Target: Alkylhydroperoxidase AhpD family core domain protein, numbered along the chain shown: MKPENQRALDDFLSRADEISEDILEDTREMLGSMPFIFPVLKERPEYFALSGLADEMVCRPPHIPAKTAELIAIAAAAGAGAESCLRVHIRAAMKEGANRDEIYDTILIASLIGKTRVLAPALREFRSAFPDATGSSRKT

Starting design, a nanobody, also numbered sequentially along the chain shown: EVQLVESGGGLVQAGGSLRLSCVASGIIVSKNTLAWYRQPPGNERDWVATIFKIFIYYADSVKGRFTVSRDNAKNTLYLQMNSLEPEDTATYYCWDSNKDIWGQGTLVTVSS

Structure prediction before any mutation:
């Protein structure tokens, strides 16, 4: 680490408590709610200052409109079974102007991946049990 | 009503500088994700830079030459363009990510 970069990092981390408070306020404003893990993570303010800023970067990415980013977050949360995140990002998507139908479409897109998650391993084992059934296996 | 109005474009010699402005209404520049794009004549719109809070991103082609900034009191986004090259010739657009709204654009022409 170059000395000037180490000094910049030391200065940033020395303000970790203040930066962590700003992140909590930013989260409240951006999402319209407060994920419960953020106040808990703030007990480790240096970690939360770094991780919270990284989270902000991905929630409002440079190439994707904010509404679209929140719809993507809905799909990811639905696919991961993350109910609290799903609730947060549905609210945030509505705040960014997503309507009921757009959110519903997003959930259905996520369900496609969920279906494939079941079918791929199950049908792989099914094919293993019947190893010559790569085409029609019908016999008279 | 959300509006973005770009200005500051013009004709400049290679190696010169220009500062573009994007005056916003109906949104808050300090809270939104805003970007600059450019469309060279006869080509697709290219991403130039994005700003969200303290996070500033630049396309490789402009990094080190262009700087994004904002004036929160004037609700205005800026693009400072230095060391301009003829390939920087384009119509420059301001974009608001939160409303997915574009400005009308301002033309920059860089002569050799």
């Amino acid at each position: 680490m170059k000395p000037e970069n180490q000094r910049a990092l030391d200065d940033f981390l020395s303000r970790a408590d203040e930066i962590s408070e700003d992140i909590l306020e930013d989260t409240r404003e951006m999402l319209g709610s407060m994920p419960f893990i953020f106040p808990v993570l703030k007990e480790r303010p240096e970690y939360f200052a770094l991780s919270g800023l990284a989270d902000e970067m991905v929630c409002r990415p440079p190439h994707i409109p904010a509404k679209t980013a929140e719809l993507i977050a809905i799909a990811a949360a639905a696919g991961a079974g993350a109910e609290s995140c799903l609730r947060v990002h549905i609210r945030a998507a509505m705040k960014e102007g997503a309507n009921r139908d757009e959110i519903y479409d997003t959930i259905l897109i996520a369900s496609l991946i969920g279906k494939t998650r079941v079918l791929a391993p199950a049908l792989r084992e099914f094919r293993s049990a019947f190893p010559d059934a790569t085409g029609s296996s019908r016999k008279t | 009503e959300v509006q973005l109005v770009e200005s500051g474009g013009g004709l400049v010699q290679a190696g010169g500088s220009l500062r573009l402005s994007c005056v916003a209404s109906g949104i808050i520049v300090s809270k939104n994700t805003l970007a600059w794009y450019r469309q060279p004549p006869g080509n697709e719109r290219d991403w130039v830079a994005t700003i969200f809070k303290i996070f500033i991103y630049y396309a490789d082609s402009v990094k080190g030459r262009f700087t994004v900034s904002r004036d929160n009191a004037k609700n205005t986004l800026y693009l400072q363009m230095n060391s301009l090259e003829p390939e920087d010739t384009a119509t420059y657009y301001c974009w608001d990510s939160n409303k997915d709204i574009w400005g009308q654009g301002t033309l920059v022409t860089v002569s050799s």

Every structure and outcome below is computed, not measured, so real binding may differ from what these predictions say.

### F52S, Y57W, S97K

What happens when two CDR2 residues and one CDR3 residue of the binder change together, F52S, Y57W and S97K?

This variant is superior by the score and becomes the best design so far. In the starting design, F52 lies against the target's E56 and R60; S52 has only a faint contact with R60. W57 keeps the contacts Y57 had with M57, on a target helix, and P62, in the loop after it. At 97, the backbone pairing with the target's A66 survives, while the side-chain hydrogen bond moves from the backbone of A66 to that of I64. The binder's K53 also gains a salt bridge with E29 beside its existing one with D26. The larger aromatic surface of tryptophan may help at 57, but the three substitutions cannot be separated.

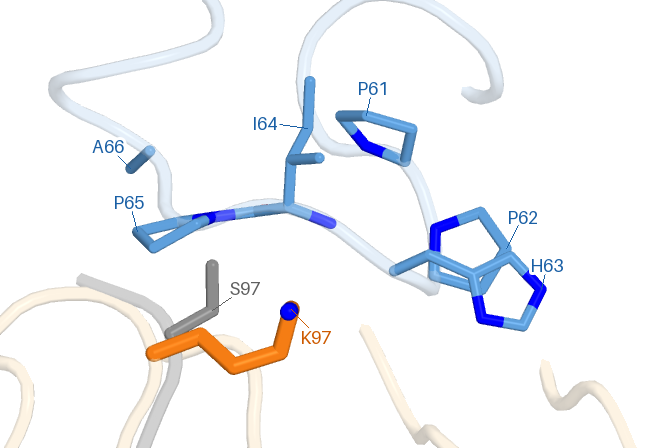
S97K, with the old side chain in gray, the new one in orange and the target's P61, P62, H63, I64, P65 and A66 in blue. These views use one predicted model apiece and draw its polar contacts as dashes; the text follows the consensus of the predictions, so the two can differ.

### W57I, N98T

Can W57 in CDR2 become isoleucine while N98 in CDR3 becomes threonine?

The pair is predicted to weaken binding greatly, so neither substitution is kept. In the best design so far, W57 covers the target's M57 and P62, and N98 hydrogen-bonds to E96 on a separate helix. The model offers no trustworthy placement for the replacements. Isoleucine is smaller and has no aromatic ring, which probably leaves M57 and P62 less well covered, though threonine at 98 may share the blame.

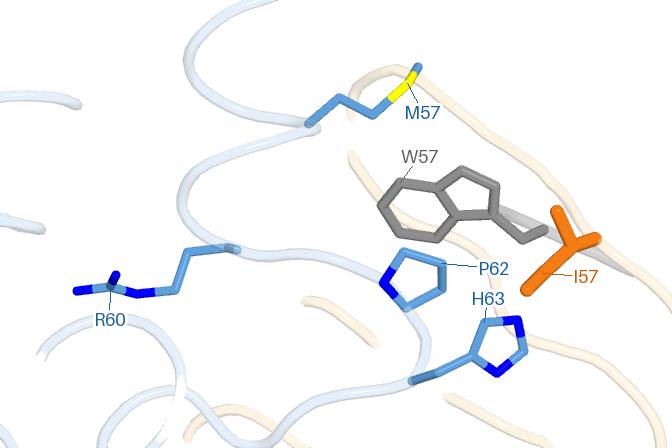
W57I beside the target's M57, R60, P62 and H63.

### I54A, F55I

What if two neighboring hydrophobic residues in CDR2 are trimmed, I54A and F55I?

By the score this variant is inferior, by a plain margin but not a drastic one, and the best design so far stands. I54 had rested against the target's E56; A54 instead forms a hydrogen bond to E56 through its backbone. I55 still touches L53 and M57 but no longer E56. There are gains as well: W47 reaches P62, while S52 and the backbone of K53 each hydrogen-bond to E56. Against them stands the loss of K53's salt bridge with D26. The smaller side chains probably cover less of the helix, and the new hydrogen bonds do not make up for it.

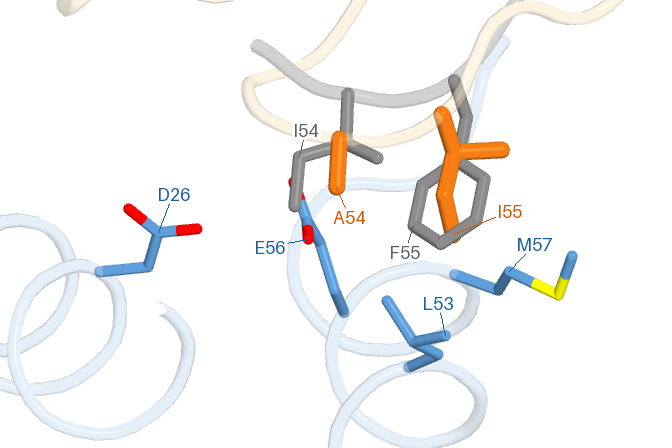
I54A and F55I with the target's D26, L53, E56 and M57.

### F55N, W95L

How does the design respond to F55N in CDR2 together with W95L in CDR3?

It is predicted to bind far more weakly, and both substitutions are dropped. F55 sits against L53, E56 and M57 of the target, and W95 against P65 in the loop. Neither new side chain is placed with confidence. Asparagine is polar, so it is likely a poor partner for the greasy L53 and M57; how much W95L adds to the harm is unknown.

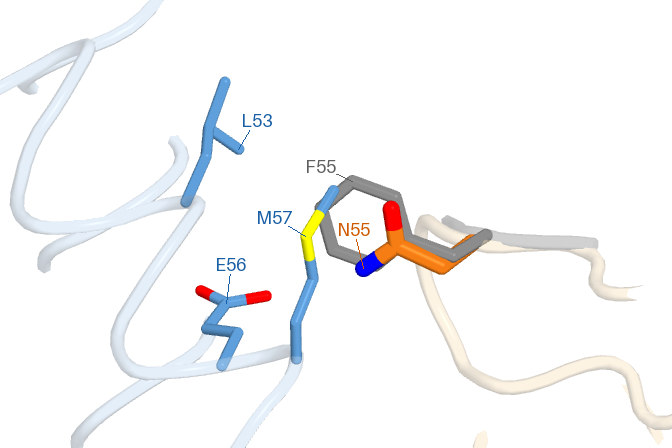
F55N near the target's L53, E56 and M57.

### T33Q, S52F, N98F

What follows from T33Q in CDR1, S52F in CDR2 and N98F in CDR3, the second of which restores the starting residue?

The variant is far inferior by the score, and the best design so far is unchanged. Before the change, T33 and S52 make only marginal contact with the target's R60, whereas N98 hydrogen-bonds to E96. The modelled position of the variant is too uncertain to read new contacts from. Phenylalanine's side chain cannot hydrogen-bond to E96 as asparagine's does, a likely part of the problem, but three substitutions came at once.

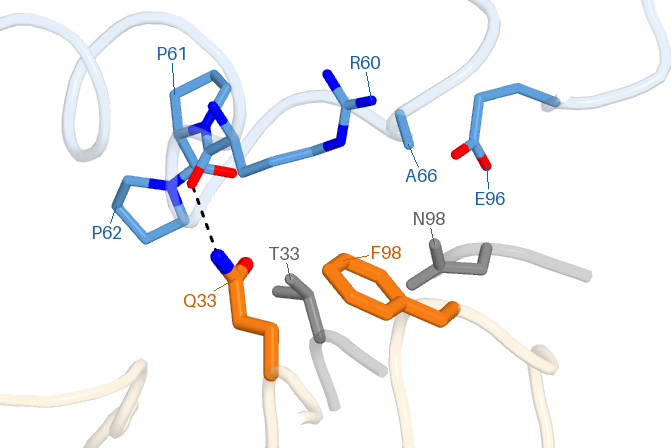
T33Q and N98F with the target's R60, P61, P62, A66 and E96.

### K53R, K97W

Does it matter if K53 in CDR2 becomes another positively charged residue, K53R, while K97 in CDR3 becomes tryptophan, K97W?

Binding is predicted to weaken greatly, and the lysines stay. K53 forms salt bridges with the target's D26 and E29. K97 pairs backbone to backbone with A66 and hydrogen-bonds through its side chain to the backbone of I64. What replaces these contacts cannot be said with confidence. Since arginine keeps the positive charge, the bulk of tryptophan at 97 is the more obvious suspect, though the test does not isolate it.

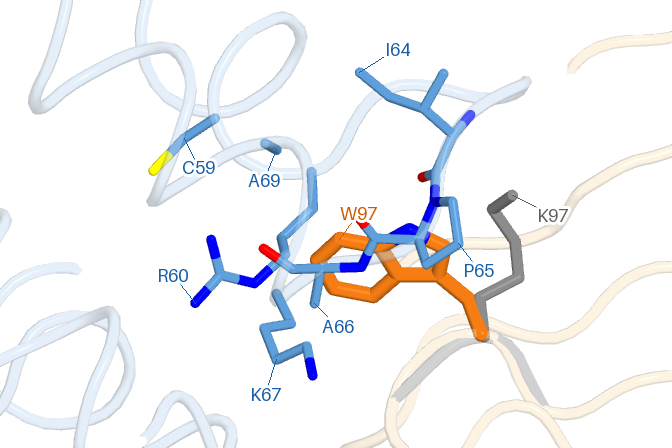
K97W, laid onto the earlier design's pose, with the target's C59, R60, I64, P65, A66, K67 and A69.

### F55H, W57R

Could more polar side chains serve in the middle of CDR2, with F55H and W57R?

This variant scores far below the best design so far, which is retained. The two original aromatics meet at the target's M57: F55 also touches L53 and E56, and W57 also touches P62. No reliable arrangement emerges for histidine and arginine. A charged arginine is probably ill suited to a patch made largely of M57 and P62, but the separate effects remain unknown.

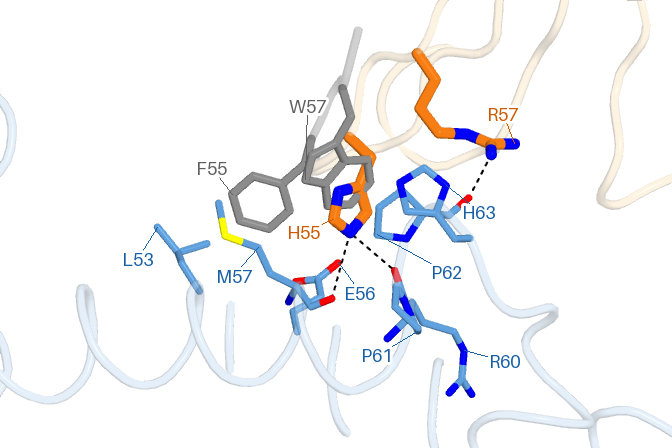
F55H and W57R beside the target's L53, E56, M57, R60, P61, P62 and H63.

### S52R, N98E

What do new charges do, with S52R in CDR2 and N98E in CDR3?

They are predicted to weaken binding by a large margin, and neither is carried forward. S52 has a slight contact with the target's R60, and N98 hydrogen-bonds to E96. The variant's own contacts are not modelled reliably. Each substitution sets a charge near a target residue of the same sign, arginine by R60 and glutamate by E96, so repulsion is a plausible cause.

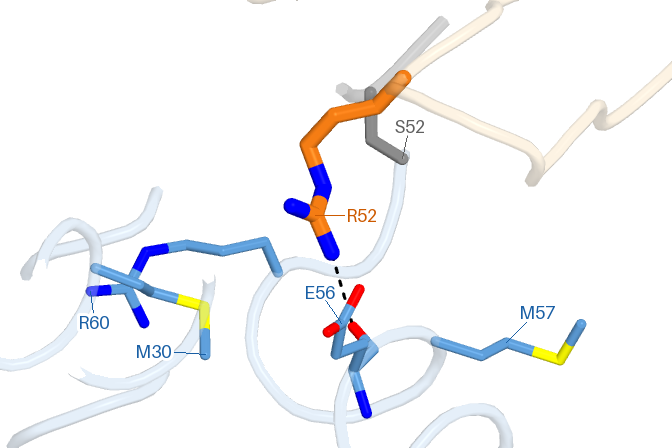
S52R with the target's M30, E56, M57 and R60.

### K53P, K97T, N98Q

What is the effect of removing two lysines and lengthening an asparagine, through K53P, K97T and N98Q?

The variant is on a par with the best design so far by the score, so that design stays in place. P53 has no lasting contact with the target, which means both salt bridges, to D26 and E29, are gone. T97 keeps the backbone pairing with A66 but not the side-chain hydrogen bond to I64. Q98 still hydrogen-bonds to E96 and also touches A66. Glutamine has the same amide group as asparagine, which may be why position 98 tolerates it. Whether its extra contact offsets the lost salt bridges cannot be told.

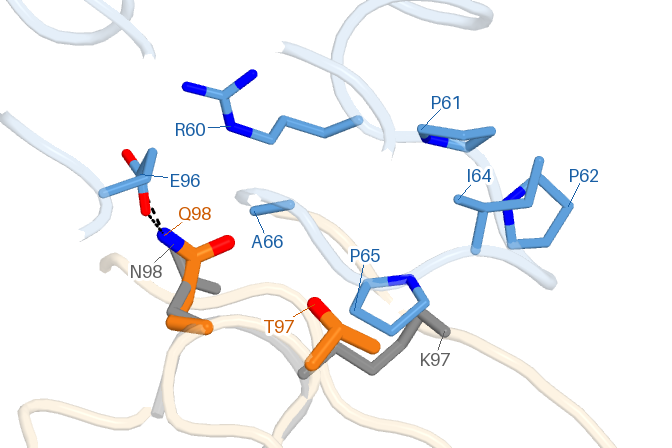
K97T and N98Q with the target's R60, P61, P62, I64, P65, A66 and E96.

### K31I, N98Y

What if K31 in CDR1 loses its charge, K31I, and N98 in CDR3 becomes a large aromatic, N98Y?

The result is far inferior by the score, and both original residues remain. K31 had formed a salt bridge with the target's E29, and N98 a hydrogen bond with E96. The new contacts are too uncertain to describe. Isoleucine cannot pair with E29's negative charge, and that may contribute, but tyrosine's greater size at 98 is an equally open explanation.

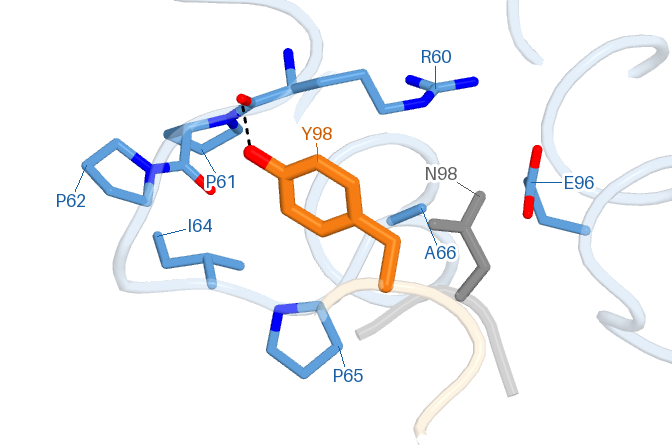
N98Y near the target's R60, P61, P62, I64, P65, A66 and E96.

### I54V, K97S

What changes with I54V in CDR2 and K97S in CDR3, the latter returning position 97 to its starting residue?

The pair is predicted to strengthen binding by a large margin, and this variant becomes the best design so far, carrying V54 and S97 forward. V54 makes only light contact with the target's D26, L53 and E56, where I54 had rested on E56. S97 keeps the backbone pairing with A66, and its side chain hydrogen-bonds to A66's backbone rather than I64's. The binder's D100 now touches P65. These modest shifts do not fully explain so large a gain, nor show which substitution matters more.

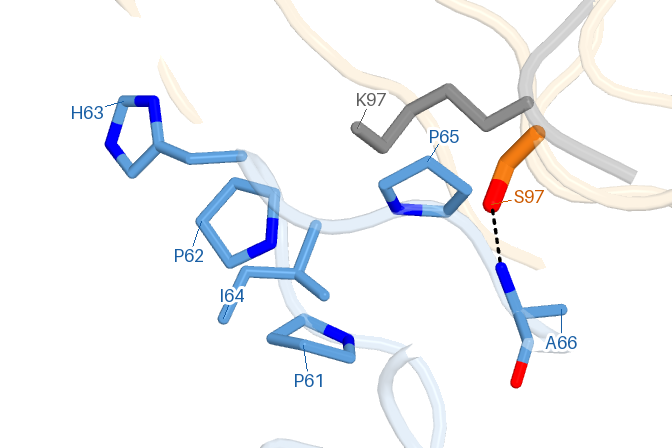
K97S with the target's P61, P62, H63, I64, P65 and A66.

### F55L, W57F

Are F55 and W57 replaceable by smaller hydrophobic residues, F55L and W57F?

By the score, the variant falls far short, and both residues are retained. F55 touches the target's L53, E56 and M57, while W57 touches M57 and P62. The model does not settle on a dependable placement for the new pair. Both substitutions stay hydrophobic, so polarity is not the issue; the reduced size may be.

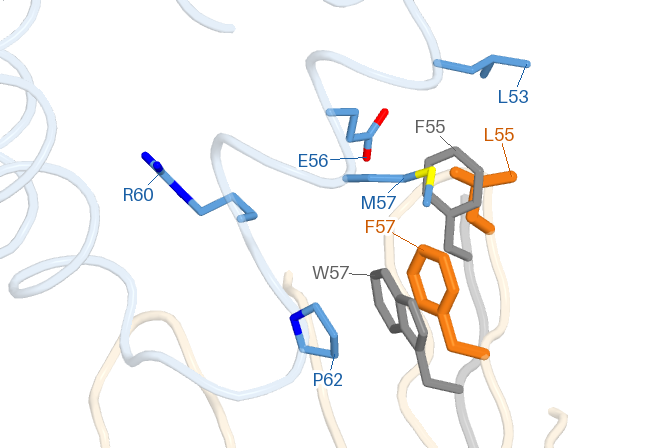
F55L and W57F beside the target's L53, E56, M57, R60 and P62.

### F55M, W95F

Would methionine do at 55 in CDR2, with phenylalanine at 95 in CDR3, as F55M and W95F?

Binding is predicted to weaken greatly, leaving the best design so far as it was. Here F55 covers L53, E56 and M57 on the target's helix, and W95 rests on P65. No clear picture of the new contacts is available. Methionine is hydrophobic but not aromatic, which hints that the ring at 55 matters, although the smaller ring at 95 could also be responsible.

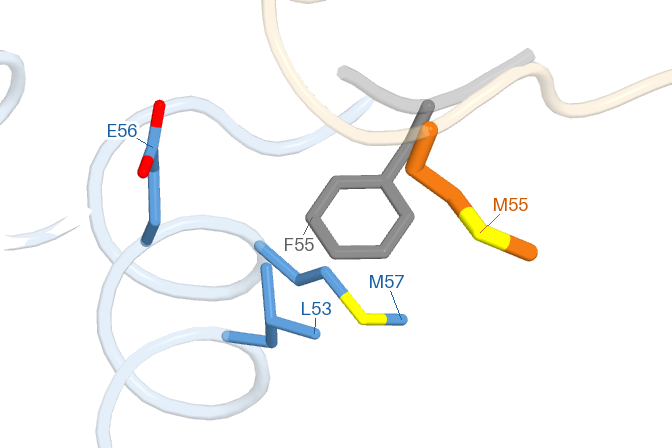
F55M with the target's L53, E56 and M57.

### F55P, N98W

How does the design fare with proline at 55 in CDR2 and tryptophan at 98 in CDR3, F55P and N98W?

It is much inferior by the score, and neither substitution is adopted. The originals do different jobs: F55 covers L53, E56 and M57, and N98 hydrogen-bonds to the target's E96. The replacements have no trustworthy modelled contacts. Proline is smaller than phenylalanine and lacks its aromatic ring, so it probably covers the helix less well; tryptophan's share is unresolved.

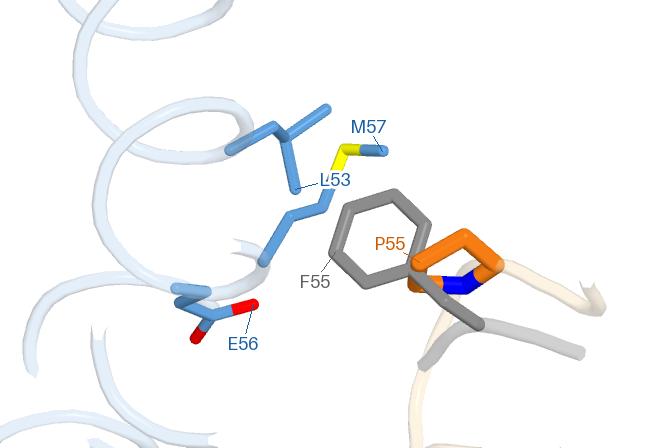
F55P near the target's L53, E56 and M57.

### F55L, W57L

What if both CDR2 aromatics become leucine, F55L and W57L?

The double substitution is predicted to weaken binding greatly and is not kept. This time the contacts can be read. L55 touches the target's M57 and P62 but leaves L53 and E56, and L57 keeps P62 but leaves M57. V54 moves onto M57, and the side chain of S97 gains a hydrogen bond to the backbone of I64, yet N98 loses its hydrogen bond to E96. Two smaller, non-aromatic side chains apparently cannot hold the same surface.

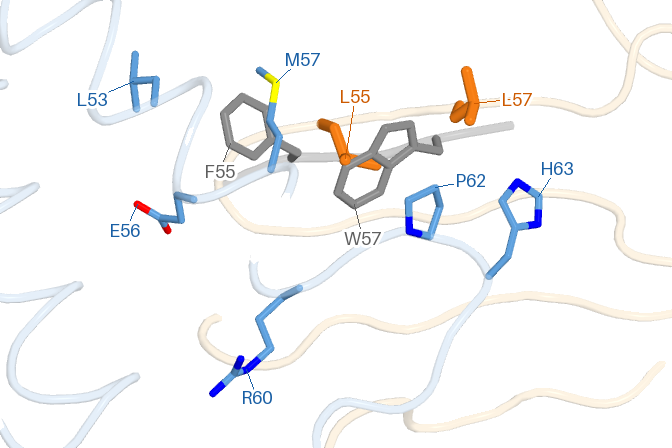
F55L and W57L with the target's L53, E56, M57, R60, P62 and H63.

### N98R, D100G

Can a positive charge at 98 in CDR3 pair with the target, N98R, while D100 is cut back to glycine, D100G?

The variant is far inferior by the score, so N98 and D100 stay. R98 does form a salt bridge with the target's E96, but it also sits close to K95, another positive charge. G100 loses D100's contact with P65, and S97 loses its backbone pairing with A66. Repulsion from K95 may undercut the new salt bridge, though D100G could also be to blame.

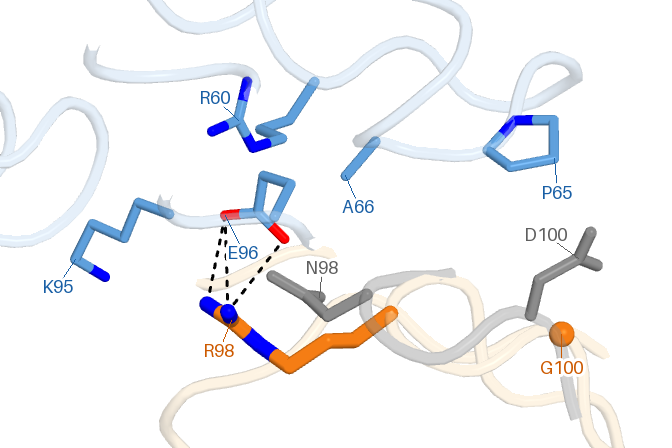
N98R and D100G with the target's R60, P65, A66, K95 and E96.

### F55V, S97Y

What becomes of the design with a small side chain at 55 in CDR2 and a large one at 97 in CDR3, F55V and S97Y?

It is predicted to bind much more weakly, and the best design so far remains in place. F55 had covered L53, E56 and M57, and S97 had bonded to the target's A66 through both backbone and side chain. The variant's contacts are not modelled with confidence. Valine offers less surface than phenylalanine, and that probably hurts; tyrosine's bulk at 97 may do so too.

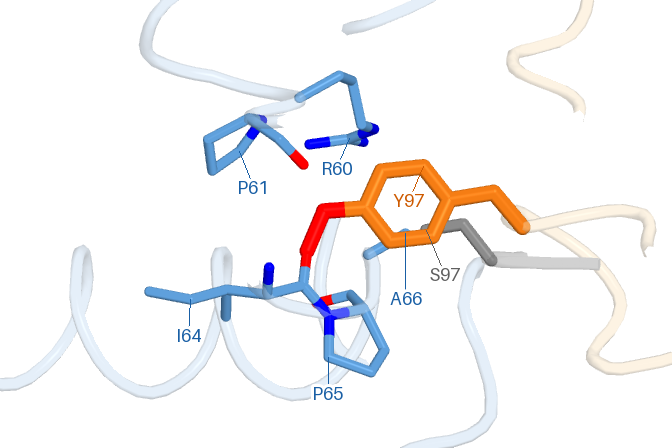
S97Y beside the target's R60, P61, I64, P65 and A66.

### The overall best

Which design comes out on top?

It is the one carrying F52S, I54V and Y57W relative to the start, with serine back at 97. It is far superior to the starting design by the score, and its modelled interface is held with moderate confidence.

Final design: EVQLVESGGGLVQAGGSLRLSCVASGIIVSKNTLAWYRQPPGNERDWVATISKVFIWYADSVKGRFTVSRDNAKNTLYLQMNSLEPEDTATYYCWDSNKDIWGQGTLVTVSS

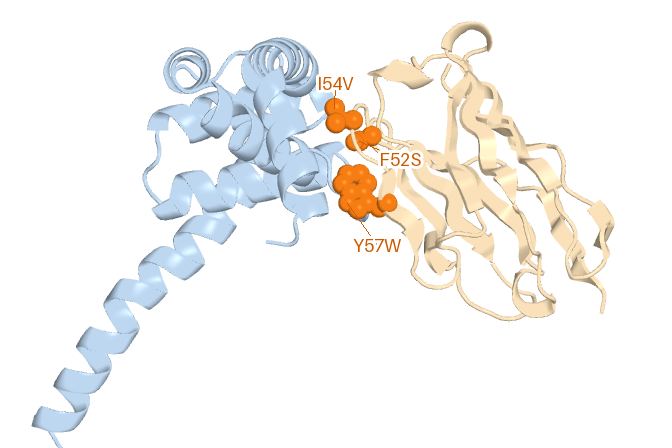
The whole final complex, with the target in pale blue, the binder in pale orange and the side chains that differ from the start as orange spheres.

### What this target wants

What do the predictions favor in a binder for this site?

They favor aromatic side chains in CDR2. Phenylalanine at 55 covers L53, E56 and M57, and every replacement tried scores worse, isoleucine least severely. Tryptophan at 57 suits M57 and P62; isoleucine, arginine, phenylalanine and leucine all appear in losing variants. In CDR3, W95 on P65 also looks worth keeping. These substitutions always came with others, so the evidence is consistent rather than conclusive.

At 98, facing E96, a neutral amide is favored: asparagine serves, and glutamine appears in a variant that holds level. Acidic, basic and large aromatic residues there all accompany large losses, as does threonine. At 97, the favored choice is a small residue that keeps the backbone pairing with A66. Serine is in the best design, lysine and threonine are tolerated in some combinations, and tryptophan and tyrosine appear only in poor ones.

Small residues also look suitable at 52 and 54, where serine and valine are in the final design. Lysine at 53 can pair with D26 and E29, but a variant without it scores about the same, so those salt bridges may not be essential. W47 on H63 and T50 on P62 belong to the final interface too, but were never varied. What to avoid, on this evidence, is shrinking the CDR2 aromatics, adding bulk at 97, or placing a charge at 98.